An arginine on a helix, surrounded by mostly nonpolar side chains, was the most distinctive residue of this site on a DUF2240 family protein from a Candidatus Bathyarchaeota archaeon. The binder was a nanobody, numbered here sequentially along its chain. All structures were computed, and every change in binding is a model's prediction rather than a measurement.

Target sequence, possibly a single domain: MTDISKFNDKELAFLRIICSSEHKHISQDVVREKLVEAEIIDPDEFKDLKKGLLYSGVIGIVYGNITLEKEEISDLLTI

Starting nanobody: QVQLQESGGGLVQPGGSLRLSCAASGTTFIPILMGWYRQAPGKERELVASIFLGGTTKYAESVEGRFTISRDNVKNTLYLQMNSLKPEDTAMYYCRDGLFGSWGQGTQVTVSS

This is the structural model for those sequences.
């Protein structure tokens, strides 16, 4: 069972942005911009952050857009 | 739409203390990053302190060592403990969700001799 404690704060912020998007589907550039604008990451950190979430199977990429591959993540981020 | 209600401001003498509170409502998502901002008359809003869900904090250099940010995730409440207050801390103080926040009404802090 997926547990919120498996994710660090940067990963949680990344996932929160995706979960807020229409159909859980959002441009990579938009996610990067939001994280940088909120000062959560430097721009050069995005690649490794994305790669970690890709390798764990939590997100996917379809035509340059990030998708949420584990729907239960949305429930974990809900109060 | 997230609704934020700041409270705890007031008039205090230099060297005094205040504790600000911020209650968040109207959202179904856990706030990942929360922050306190302030705006003095004639100045731009500035970040005072921020805190992640995991507990990592950041402080403006001007308040470090004097202010402490904290959060109660059960009550969905954000706090700012302000010690050793100075006249330059006089401002309207706002809490905000760092990712998706809007600005509330704020709570006035006035530090005067």
């Amino acid at each position: 069972m997926t547990d919120i404690s498996k994710f660090n704060d940067k990963e949680l912020a990344f996932l929160r942005i995706i979960c807020s998007s229409e159909h859980k589907h959002i441009s990579q550039d938009v996610v990067r911009e939001k994280l940088v604008e909120a000062e959560i990451i430097d721009p050069d950190e995005f690649k490794d952050l994305k790669k970690g979430l890709l390798y764990s199977g939590v997100i996917g990429i379809v035509y340059g857009n990030i998708t949420l591959e584990k729907e239960e993540i949305s429930d974990l981020l809900t109060i | 739409q997230v609704q934020l209600q700041e409270s705890g401001g007031g008039l205090v003498q230099p060297g005094g203390s205040l504790r600000l509170s911020c209650a968040a409502s109207g959202t179904t998502f856990i706030p990942i990053l929360m922050g306190w901002y302030r705006q003095a008359p004639g100045k731009e809003r500035e970040l005072v302190a921020s805190i992640f869900l995991g507990g990592t904090t950041k402080y403006a250099e001007s308040v470090e060592g004097r202010f402490t940010i904290s959060r109660d995730n059960v009550k969905n409440t954000l706090y700012l403990q302000m010690n050793s207050l100075k006249p330059e801390d006089t401002a309207m103080y706002y809490c905000r969700d760092g990712l998706f926040g809007s600005w509330g009404q704020g709570t006035q802090v006035t530090v005067s001799s």

In the starting model, that arginine, target R16, touched F29 and I32 of the nanobody's CDR1 and L99 and F100 of its CDR3. CDR1 also formed backbone hydrogen bonds with the target's tail, while CDR2 lay near target D9 and I40. Each design was built on and compared with the best so far, called the incumbent.

The first design, F52I, greatly reduced predicted binding. In CDR2, F52 had rested against target D9 and I40, but with isoleucine the model could not place the binder reliably. Both side chains are hydrophobic, so the ring's size or flatness may have mattered.

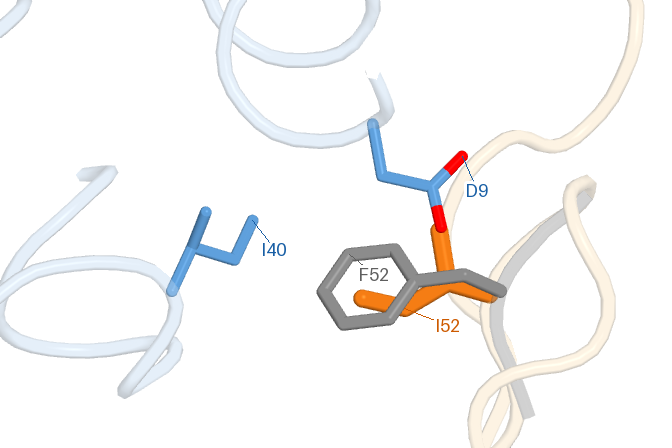
F52I near target D9 and I40, with the old side chain gray, the new one orange and target residues blue. Only one of the repeated predictions is pictured each time, with dashes for its possible hydrogen bonds; a bond that most other predictions lack is treated as absent in the text.

With F52W, predicted affinity increased. Tryptophan met the same target residues, D9 and I40, and its broader ring plausibly covered them more fully. Although binder G54 lost its backbone hydrogen bond to target D9, and F100 its contact with target S20, this design became the incumbent.

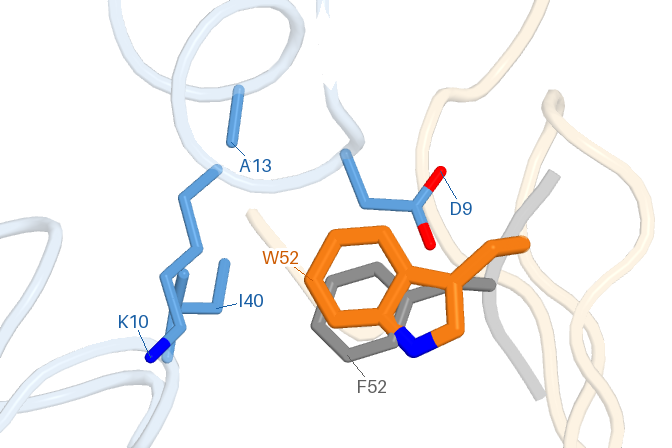
F52W beside target D9, K10, A13 and I40.

The pair F29W and W52R was strongly disfavored by the calculation. F29 had lain against target R16, C19 and L77, and W52 against D9 and I40, but no reliable complex emerged with their replacements. Either extra bulk at 29 or the loss of the ring at 52 could have been responsible.

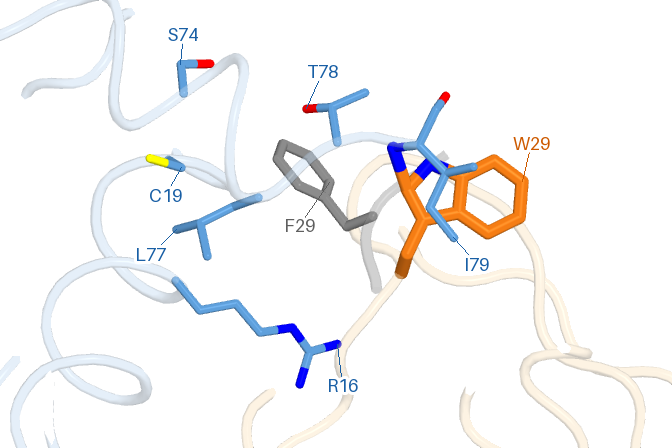
F29W with target R16, C19, S74 and L77 to I79.

G98D sharply decreased predicted affinity. Both residues at this CDR3 position only grazed target A38, and elsewhere a hydrogen bond from binder T56 to target D9 disappeared. The local contacts did not explain so large an effect, though glycine may have permitted a loop shape that aspartate resists.

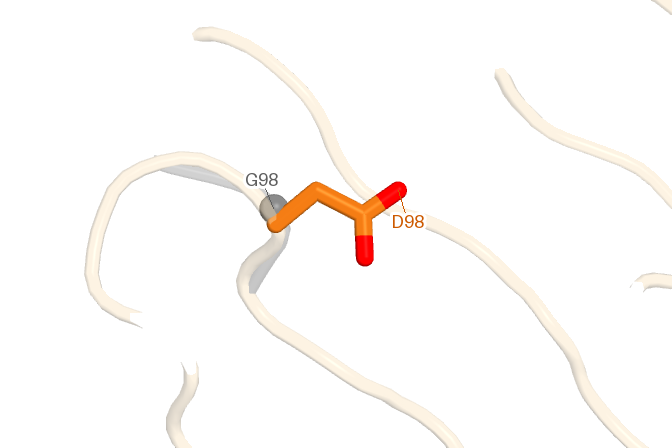
G98D, with no target residue near enough to be drawn.

G54L improved predicted binding. Glycine had only brushed target D9, whereas leucine reached target N8 and L12. A nonpolar side chain probably buried surface that CDR2 had left uncovered, and L54 joined W52 in the incumbent.

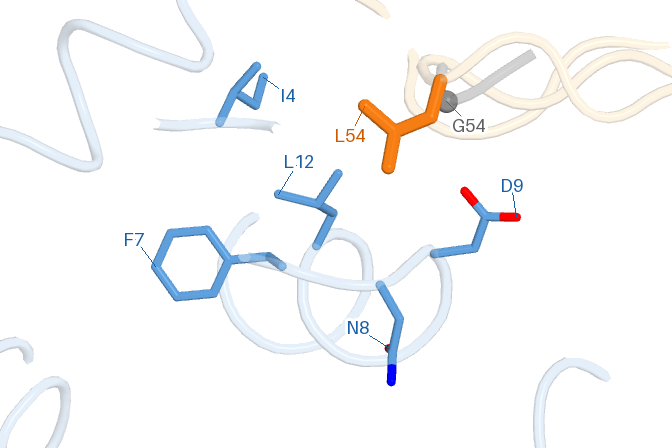
G54L among target I4, F7, N8, D9 and L12.

For W52N, predicted binding fell steeply. Asparagine kept target I40 and hydrogen-bonded to the backbone of A38, but it left D9 and the binder shifted. Despite some new packing elsewhere, F29 came away from target R16, and I30 lost both its packing and its backbone bond with target L77. A small polar group apparently could not hold the arrangement that the ring had supported.

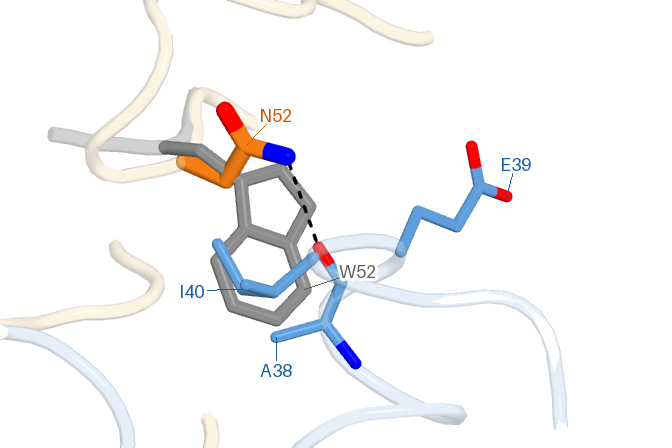
W52N near target A38, E39 and I40, with the old binder overlaid on the new pose.

I30F left predicted binding essentially unchanged. Like isoleucine, phenylalanine lay along target L77, T78 and I79 and kept the backbone bond to L77, although binder L54 lost touch with target N8. Either hydrophobic shape seemed to suit the tail, and the incumbent retained I30.

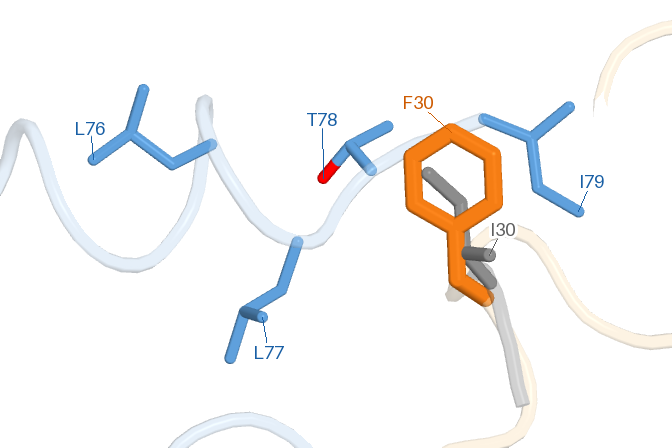
I30F alongside target L76 to I79.

T28K was neither favored nor disfavored by the calculation. Lysine added contact with target T78 and preserved the backbone hydrogen bond to I79. Such a bond uses main-chain atoms, so it can survive a very different side chain.

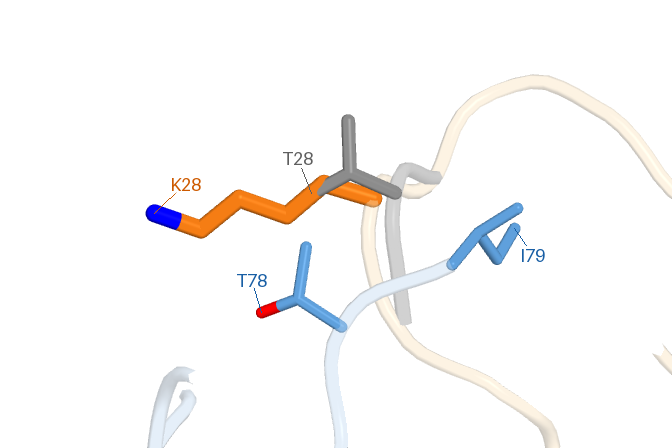
T28K next to target T78 and I79.

Predicted affinity also held steady with T28S. Serine made the same backbone bond to target I79, suggesting that threonine's methyl group contributed little. T28 stayed.

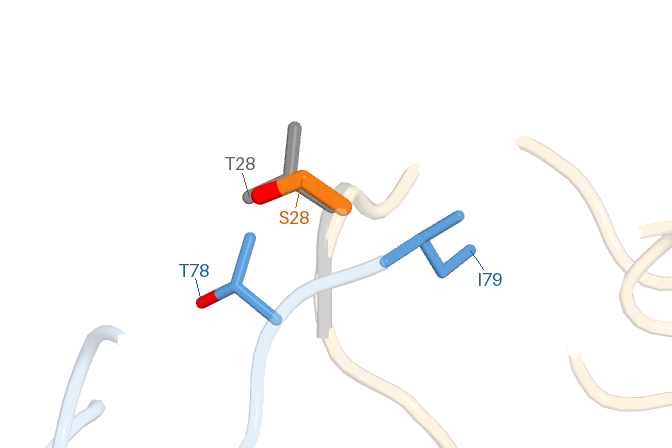
T28S next to target T78 and I79.

W52K reduced predicted binding by a wide margin. Lysine touched target D9 without forming a salt bridge, and it gave up I40. CDR1 gained some contacts, but I30 lost target T78 and framework N76 lost target I79. An opposite charge near D9 was evidently a poor exchange for a broad aromatic face.

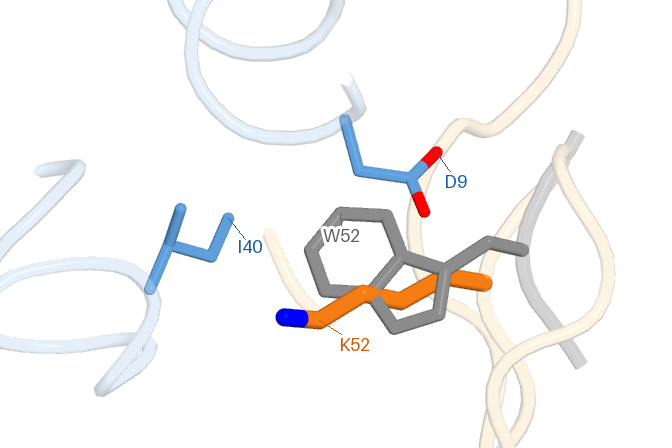
W52K with target D9 and I40.

The calculation heavily disfavored L99H. In CDR3, leucine had nestled among target A13, R16, I17 and I40. Histidine kept the helix contacts but missed I40, and binder N76 again left target I79. New backbone hydrogen bonds from binder I30 and L54 did not compensate, probably because a polar ring suited this largely hydrophobic hollow poorly.

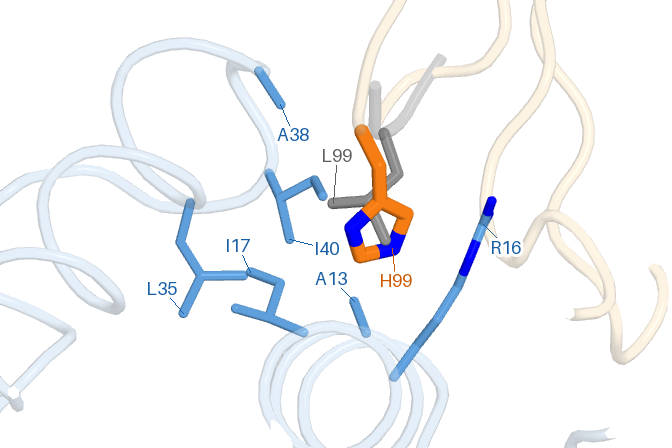
L99H among target A13, R16, I17, L35, A38 and I40.

With I32M, predicted affinity decreased. Methionine retained isoleucine's contacts with target L12, A13 and R16 and even reached L77, so the contacts alone did not account for the decline. A compact, branched side chain may have fitted against the helix better than a long, flexible one.

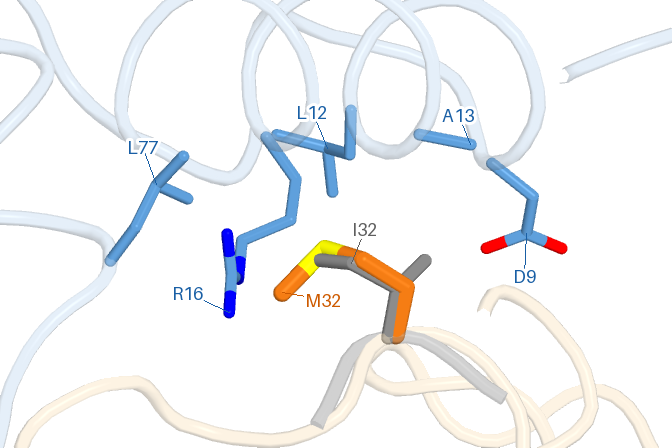
I32M near target D9, L12, A13, R16 and L77.

Together, F29D and I30S reduced predicted binding. D29 formed a salt bridge with target R16 and a hydrogen bond to T78, but abandoned C19 and L77. S30 bonded to R16 through its backbone and still touched I79, while losing the packing on L77 and T78 and the backbone bond to L77. The polar gains seemed not to repay the lost hydrophobic cover, though neither substitution could be blamed separately.

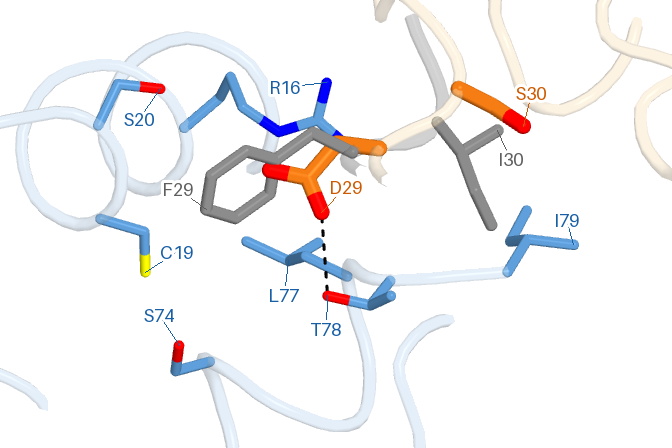
F29D and I30S with target R16, C19, S20, S74 and L77 to I79.

Combining P31I and I32V increased predicted affinity. Neither residue at 31 touched the target consistently, and valine kept target A13 and R16 while releasing L12. Binder L54 left target N8, but F29 gained target S20, L33 gained I40 and W52 gained A13. Removing proline's constraint, shortening residue 32, or both may have let the loops settle closer. Both substitutions entered the incumbent.

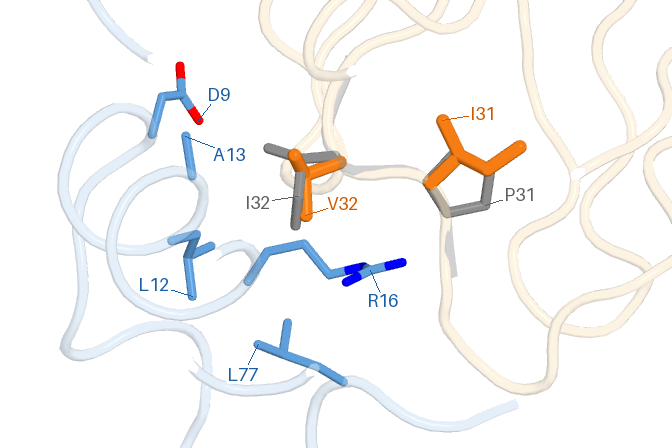
P31I and I32V near target D9, L12, A13, R16 and L77.

Predicted binding was much reduced by F29L with L53N. L29 kept target C19, S20 and L77 but lost R16. In CDR2, L53 had leaned on target I4, whereas asparagine only skimmed D9 and L12, and neighbors W52 and L54 lost target A13 and L12, respectively. Both loops had surrendered nonpolar surface, and their shares of the loss could not be separated.

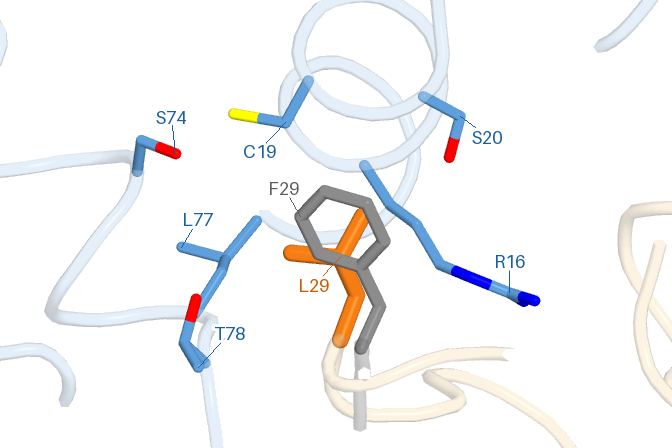
F29L with target R16, C19, S20, S74, L77 and T78.

I30W with W52F produced a large decrease in predicted affinity. W30 kept the backbone bond to target L77 and added one to R16, but lost T78. F52 held target D9 and I40 without reaching A13, and binder F29 slipped off R16. Undoing the earlier gain at 52 probably contributed, but a cost from the bulkier residue 30 remained possible.

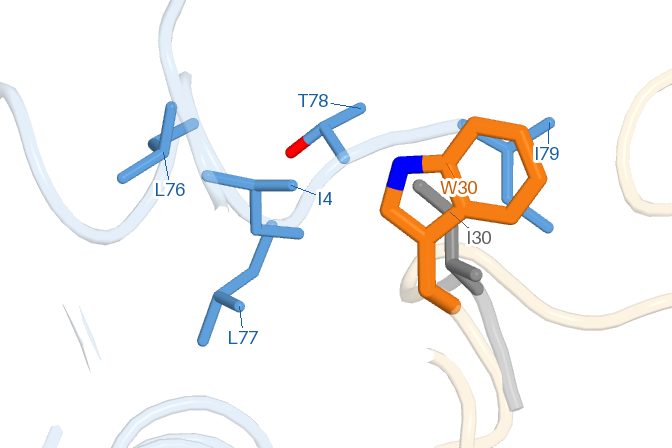
I30W beside target I4 and L76 to I79.

T28N made no appreciable difference to predicted binding. The backbone bond to target I79 persisted, as it had with lysine and serine, and the incumbent kept threonine.

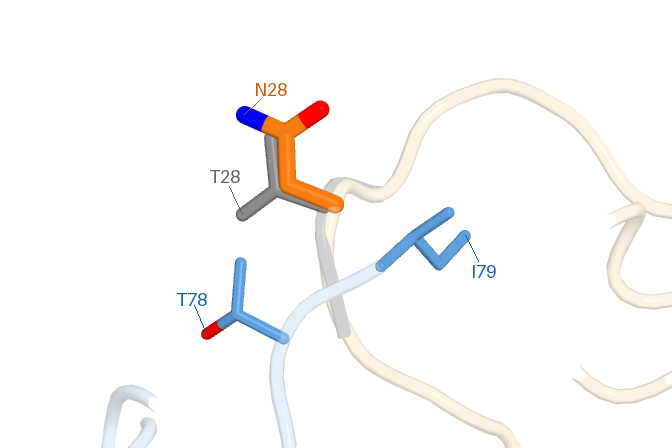
T28N next to target T78 and I79.

F29V was disfavored by the calculation. Of phenylalanine's partners, target R16, C19, S20 and L77, valine retained only C19. Binder D97 gained a salt bridge to target R16, while I30, W52 and T56 each lost contacts. Valine was probably too short to span the gap between the target's helix and tail.

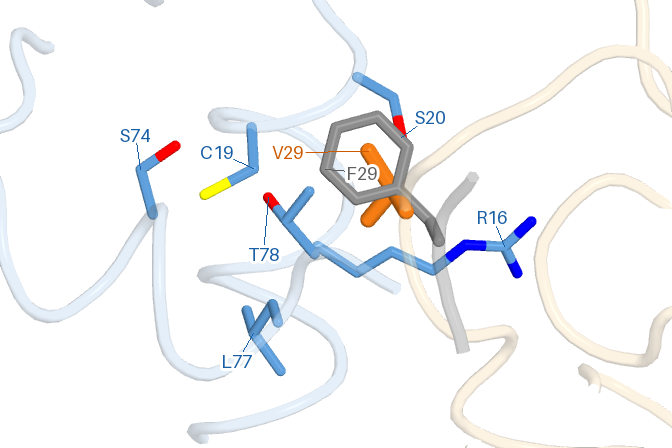
F29V with target R16, C19, S20, S74, L77 and T78.

L99G greatly decreased predicted affinity. Where leucine had pressed against target A13, R16, I17 and I40, glycine made only glancing contacts, and binder F29 and W52 lost target R16 and A13, respectively. Taken with the histidine result, this suggested that the hollow needed filling with something nonpolar.

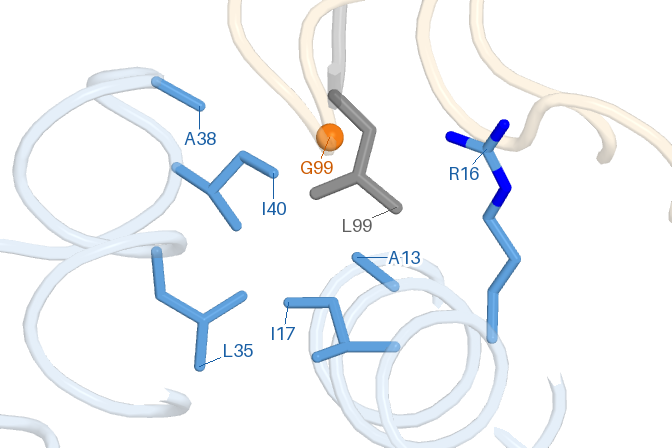
L99G among target A13, R16, I17, L35, A38 and I40.

The best design overall carried P31I, I32V, F52W and G54L. Its predicted binding was greatly improved over the start, and its interface was modelled with confidence.

Its sequence: QVQLQESGGGLVQPGGSLRLSCAASGTTFIIVLMGWYRQAPGKERELVASIWLLGTTKYAESVEGRFTISRDNVKNTLYLQMNSLKPEDTAMYYCRDGLFGSWGQGTQVTVSS

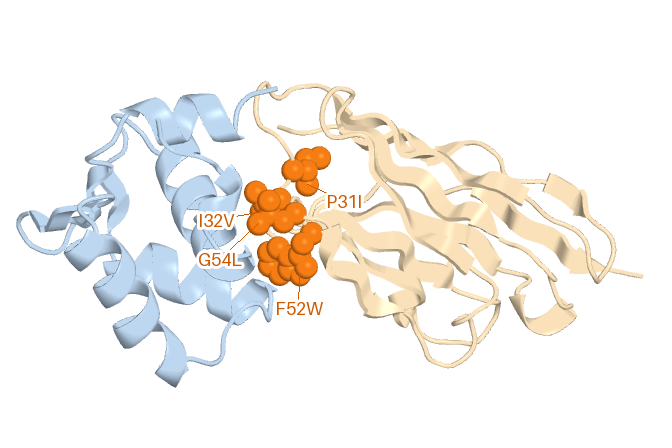
The whole final complex, with the target pale blue, the binder pale orange and side chains that differ from the start as orange spheres.

Across these designs, the predictions favored a binder that covered the target's R16 helix and its surroundings with well-fitted nonpolar side chains. They preferred a large aromatic at binder position 52, best of all tryptophan, over target D9, A13 and I40. They also favored leucine at 99 among target A13, R16, I17 and I40, phenylalanine at 29 between R16 and L77, and leucine at 54 against L12. A compact, branched residue suited 32, with valine favored in combination with I31.

Along the target's tail, the modelled interface kept backbone bonds from binder 28 and 30. Position 28 tolerated every side chain tried, and 30 accepted isoleucine or phenylalanine. The calculations argued against aspartate at 98, methionine at 32, smaller residues at 29, histidine or glycine at 99, and any loss of the ring at 52. Although target D9 and R16 are charged, no design that traded hydrophobic packing for a polar or oppositely charged side chain near them was favored.